# Editing an antibody against an Agromyces DUF7882 domain-containing protein

Target, the DUF7882 domain-containing protein: MGTLHVGRITRIDLPDIVLAHVHAVVIAKLRIHEPVLVGWISPEGHRDEVLVHPTMPVVVNYDADDRIGLVRDWLERLMRSANGVGGLQLTPEAIEELAAIGGTRVDAGAPAPAS

Starting antibody Fv (heavy chain H: and light chain L:, each numbered sequentially): VH: EVQLVQSGAEVKKPGASVKVSCKASGYDITRSIMYWVRQAPGQGLEWIGEIYAGRNKINFNEKFKSRATLTVDTSTSTAYLELSSLRSEDTAVYYCAREGTDDYWGQGTLVTVSS VL: DIQMTQSPSSLSASVGDRVTITCKASQNVRFFLAWFQQKPGKAPKGLIRSISYLQSGVPSRFSGSGSGTDFTLTISSLQPEDFATYYCQQHRYTTVTFGQGTKVEIK

All structures and outcomes here are computed predictions, and none has been measured experimentally.

## What happens with lysine in place of H:Arg31, phenylalanine in place of L:Ser50 and histidine in place of L:Tyr53?

Result: Predicted affinity falls far below the starting design's, and the candidate has no reliable pose. Originally, H:Arg31 forms a salt bridge with target Asp65, L:Ser50 hydrogen-bonds to target Glu97's backbone, and L:Tyr53 rests against target Val71 and Ile101. Any of the edits could be responsible.

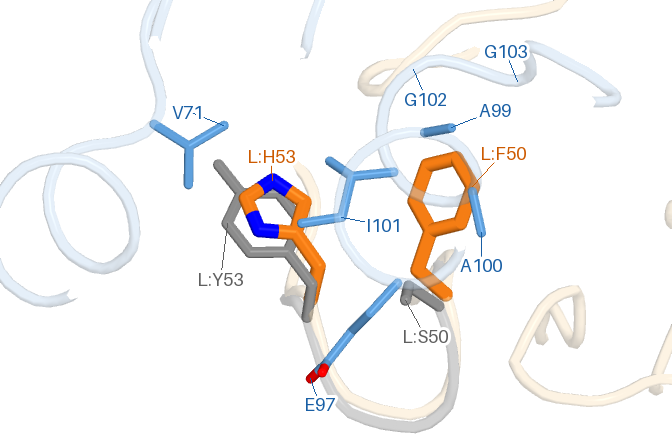
Phenylalanine at L:50 and histidine at L:53, overlaid on the earlier pose near target Val71, Glu97 and Ile101, with old side chains gray, new ones orange and the target blue. Throughout, dashed lines are the polar contacts of just the one model drawn; the text goes by what most predictions agree on, which may be fewer bonds.

## What about phenylalanine in place of H:Tyr52, threonine in place of L:Arg49 and glycine in place of L:Ser50?

Result: The combination is predicted to be severely damaging, leaving the placement uncertain. H:Tyr52 only grazes the target, but L:Arg49 and L:Ser50 hydrogen-bond to the backbone of target Ile101 and Glu97, respectively. Shortening both may release that helix.

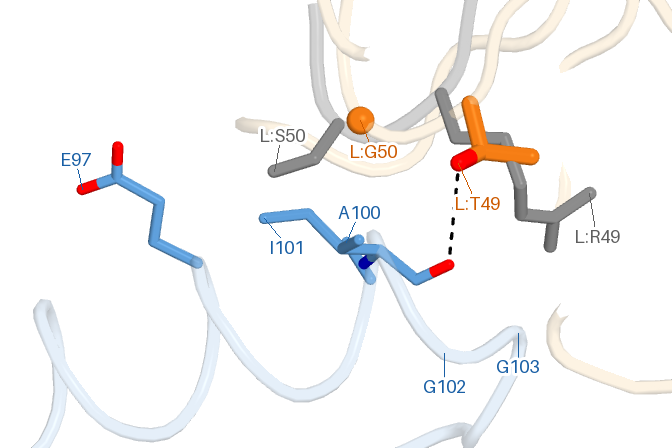
Threonine at L:49 and glycine at L:50 beside target Glu97, Ala100 and Ile101.

## How do asparagine in place of H:Asp28 and tyrosines in place of L:Phe31 and L:His91 fare?

Result: This candidate is far inferior by the score and finds no convincing pose. H:Asp28 is peripheral, whereas L:Phe31 lies along target Glu93, Glu96 and Glu97, and L:His91's backbone bonds to target Arg105. The larger rings may fit poorly.

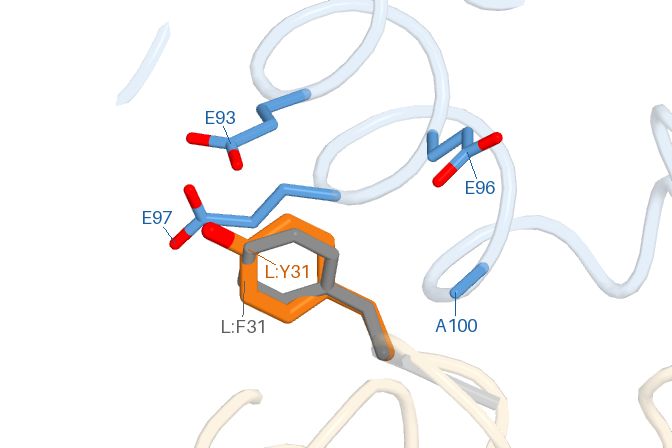
Tyrosine at L:31, overlaid on the earlier pose near target Glu93, Glu96 and Glu97.

## What comes of threonine in place of H:Ser32 and isoleucine in place of L:Ser50?

Result: Predicted affinity is much lower, with no dependable pose, so the starting design remains the running best. H:Ser32 merely brushes target Asp66. Isoleucine cannot supply L:Ser50's side-chain hydrogen bond, a plausible but unisolated cause.

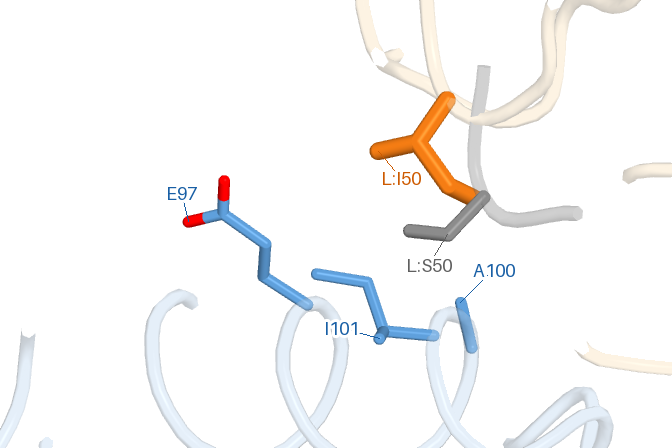
Isoleucine at L:50 beside target Glu97, Ala100 and Ile101.

## What do arginine in place of H:Gly54 and aspartate in place of H:Glu99 do?

Result: Predicted affinity rises, and both edits enter the running best. Where glycine made no lasting contact, H:Arg54 pairs with target Asp63's charge and bonds to its backbone. The shorter H:Asp99 still touches target Gly103 but loses the salt bridge to target Arg105. H:Asp28 and H:Arg31 also gain hydrogen bonds along the target's acidic loop, whose firmer anchoring may explain the gain.

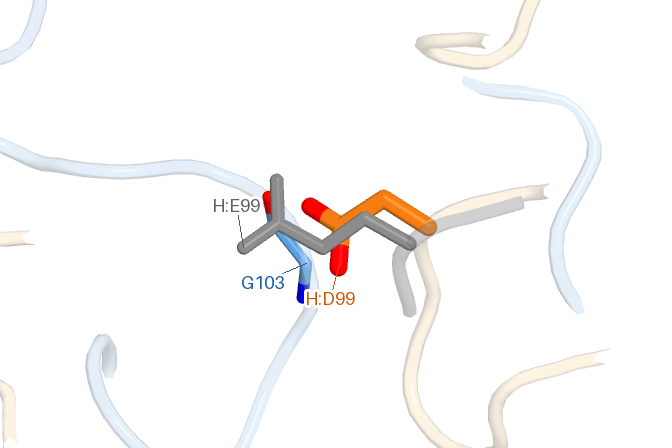
Aspartate at H:99 near target Gly103, with the old binder overlaid on the new pose.

## How does lysine in place of H:Tyr52 fare?

Result: It is inferior by the score to the running best. Lysine trades tyrosine's hydrogen bonds to target Asp63 for a salt bridge, while H:Asp28 and H:Arg31 lose bonds to the same loop. With arginines already nearby, precise hydrogen bonding seems more useful than extra charge.

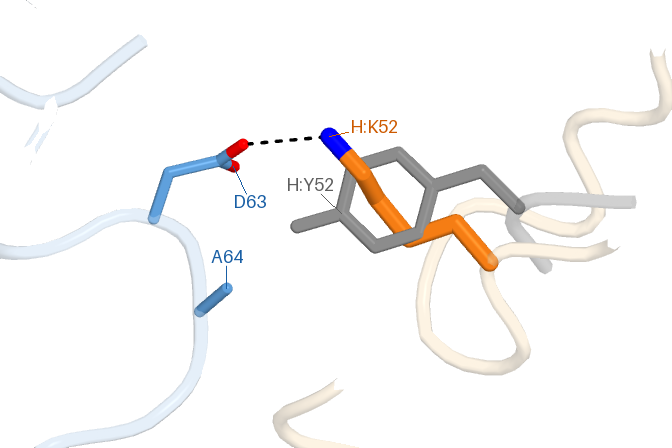
Lysine at H:52 beside target Asp63 and Ala64.

## What follows from lysine in place of H:Ile33, glutamine in place of H:Thr101 and tyrosine in place of L:Phe32?

Result: The set is predicted to be advantageous and becomes the running best. H:Gln101 gives up threonine's bonds to target Asp66 but reaches target Ile17, Gly69 and Gly102, bonding to Gly69's backbone. L:Tyr32 retains the ring's packing and adds a hydrogen bond to target Val106's backbone. These gains may offset placing H:Lys33 near the similarly charged target Arg105, where isoleucine only skimmed target Gly103.

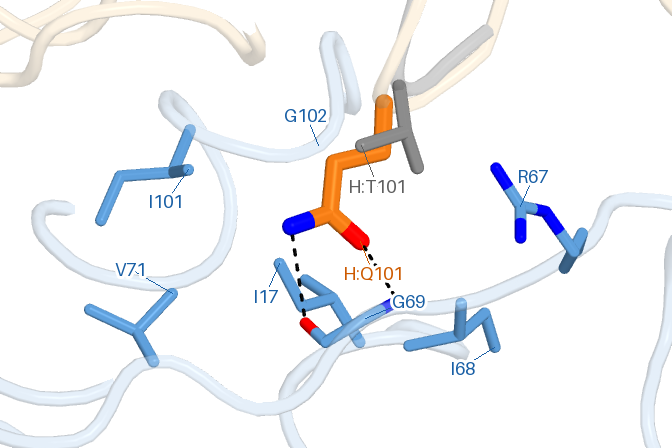
Glutamine at H:101 among target Ile17, Gly69 and Gly102.

## What happens with phenylalanine in place of L:Tyr53?

Result: Predicted affinity falls. In the running best, tyrosine hydrogen-bonds to target Trp74 and Glu97. Lacking the hydroxyl, the ring loses those bonds and settles against a largely different patch, including target Ile17, Val18 and Ile95. The hydroxyl may help position the interface.

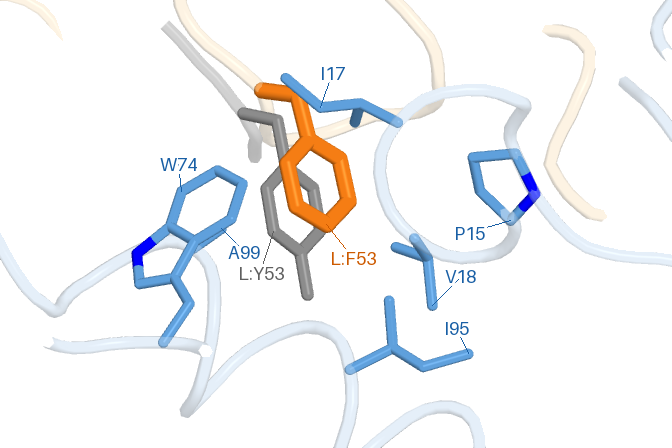
Phenylalanine at L:53 near target Ile17, Val18, Trp74 and Ile95, with the old binder overlaid on the new pose.

## What about asparagine in place of L:Tyr93?

Result: This edit alone is predicted to be highly damaging, and the pose becomes unreliable. The CDR-L3 tyrosine lies against target Ala110, Pro111, Ala112 and Pro113. Aromatic rings pack well on proline, and small, polar asparagine probably cannot replace that surface.

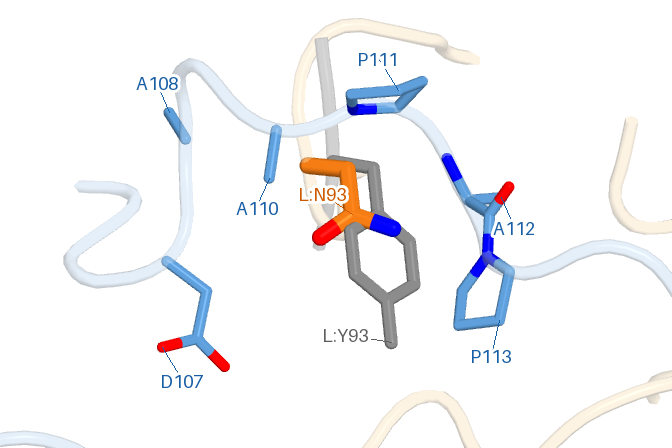
Asparagine at L:93, overlaid on the earlier pose near target Ala110 through Pro113.

## How do tryptophan in place of H:Arg31 and lysine in place of H:Gly100 perform?

Result: Predicted affinity is lower than the running best's. H:Lys100 gains a salt bridge to target Asp66, which glycine scarcely contacted. Tryptophan still packs against target Ala64 and Asp65, but arginine's bonds to the backbone of target Tyr62 and Asp63 disappear, as do H:Asp28's contacts with Asp65. Those losses may outweigh the new pairing.

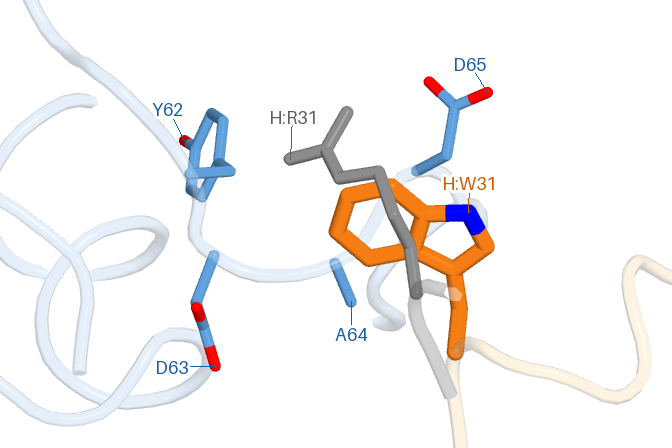
Tryptophan at H:31 beside target Tyr62 through Asp65.

## What does lysine in place of H:Glu50 do?

Result: Predicted affinity falls sharply, and no trustworthy pose emerges. Glutamate forms a salt bridge with target Arg105, so reversing its charge likely turns attraction into repulsion.

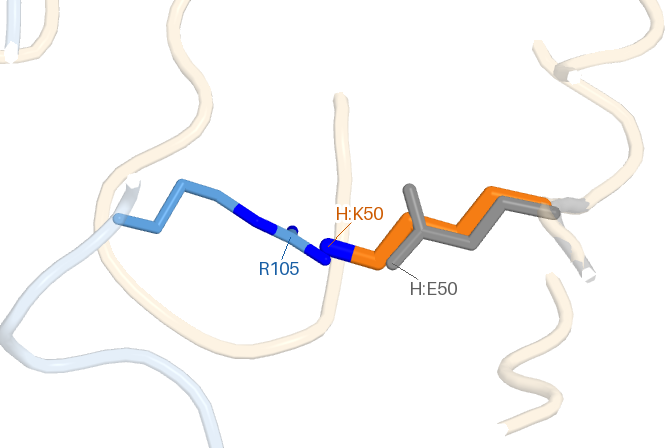
Lysine at H:50, overlaid on the earlier pose near target Arg105.

## How does leucine in place of L:Thr94 fare?

Result: It is predicted to be tolerated, with essentially no change, and is not carried forward. Leucine keeps the packing on target Gly109 and Ala110 and adds Pro111. The hydrogen bond to Ala110 joins two backbones, which probably explains why it survives the swap.

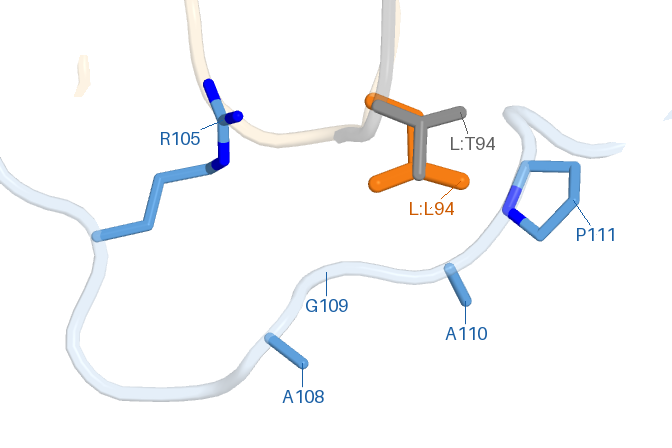
Leucine at L:94 beside target Gly109, Ala110 and Pro111.

## What comes of arginine in place of H:Lys33?

Result: The candidate is superior by the score and becomes the running best. Lysine merely brought positive charge near target Arg105, whereas arginine packs against it and bonds to its backbone. H:Asp99 also gains a bond to target Thr104's backbone. Since the charge is unchanged, arginine's flat, hydrogen-bonding tip probably accounts for the gain.

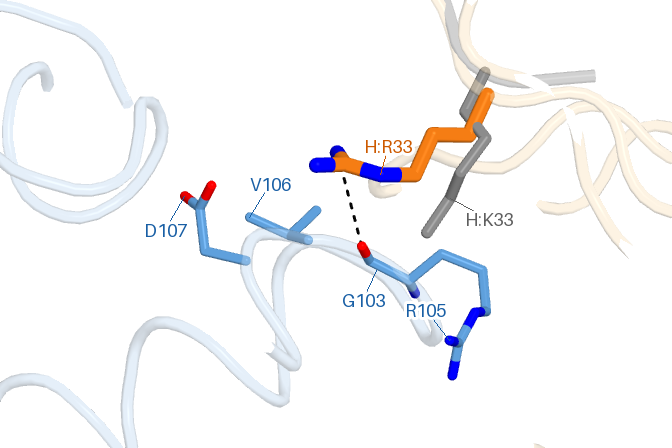
Arginine at H:33 beside target Gly103, Arg105 and Val106.

## What happens with tyrosines in place of H:Asp99 and L:His91, and tryptophan in place of L:Ser50?

Result: Predicted affinity is far lower, without a credible pose. In the running best, H:Asp99 bonds to target Thr104 and Arg105, L:His91 to Thr104, and L:Ser50 to target Glu97. Bulkier side chains may crowd these polar contacts.

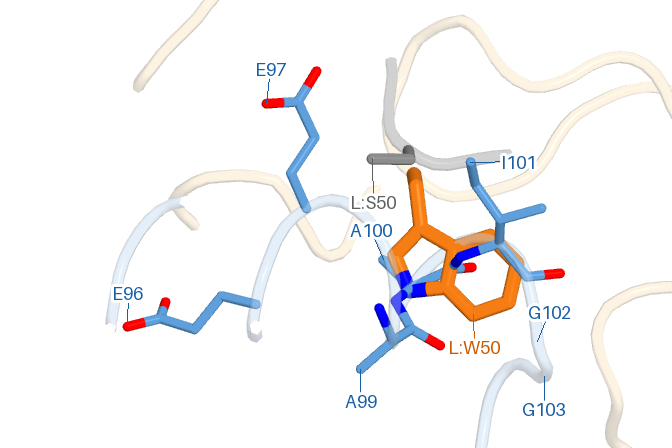
Tryptophan at L:50, overlaid on the earlier pose near target Glu97, Ala100 and Ile101.

## What about proline in place of H:Tyr52 and threonine in place of L:Phe31?

Result: The pair is predicted to be very damaging, and the binder's position is unresolved. Proline cannot reproduce tyrosine's bonds to target Asp63, and threonine offers less surface to the helix around target Glu96. Either loss could matter.

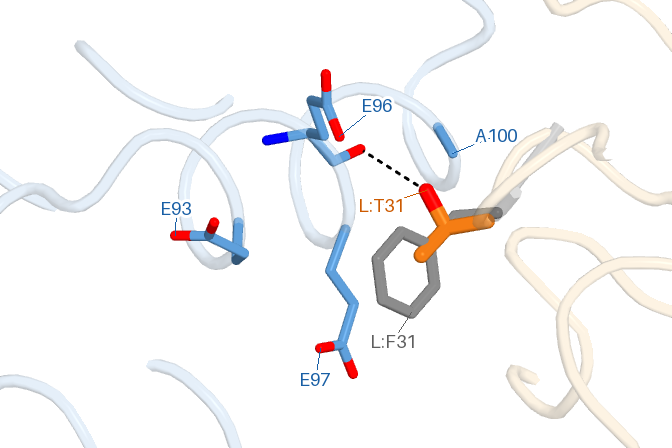
Threonine at L:31 beside target Glu93, Glu96 and Glu97.

## What the predictions favor

The overall best design carries H:Arg33, H:Arg54, H:Asp99, H:Gln101 and L:Tyr32. Its modelled interface is confident, and its predicted affinity is far higher than the starting design's.

Final sequence: VH: EVQLVQSGAEVKKPGASVKVSCKASGYDITRSRMYWVRQAPGQGLEWIGEIYARRNKINFNEKFKSRATLTVDTSTSTAYLELSSLRSEDTAVYYCARDGQDDYWGQGTLVTVSS VL: DIQMTQSPSSLSASVGDRVTITCKASQNVRFYLAWFQQKPGKAPKGLIRSISYLQSGVPSRFSGSGSGTDFTLTISSLQPEDFATYYCQQHRYTTVTFGQGTKVEIK

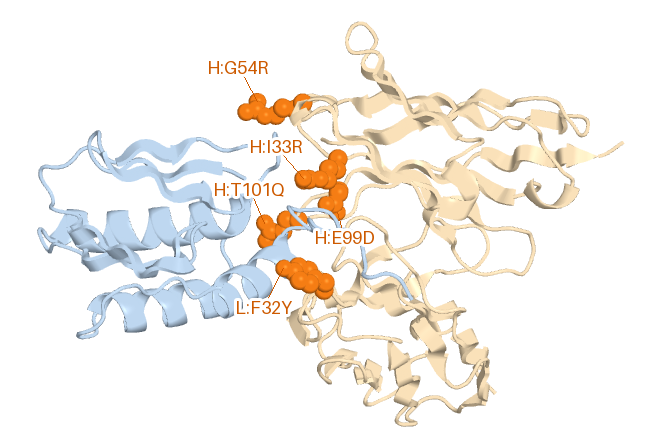
The final complex, with the target pale blue, the binder pale orange and side chains that differ from the start as orange spheres.

Along the target's acidic loop, Asp63 to Asp66, the predictions favor hydrogen-bond donors: arginines at H:31, H:54 and H:55, and tyrosine at H:52. Around target Thr104 and Arg105, they favor acidic H:Glu50 and H:Asp99, with arginine over lysine at H:33. H:Gln101 adds a polar reach to target Gly69.

On the light chain, aromatic L:Phe31, L:Tyr32 and L:Tyr53 cover the target helix around Ala100, while L:Tyr93 lies on the proline-rich tail. L:94 accepts threonine or leucine.

Single edits argue against lysine at H:50 or H:52, removing L:Tyr53's hydroxyl and losing L:Tyr93's ring. Small, polar L:Ser50 also looks worth keeping: every candidate replacing it has much lower predicted affinity, although each carries other edits too.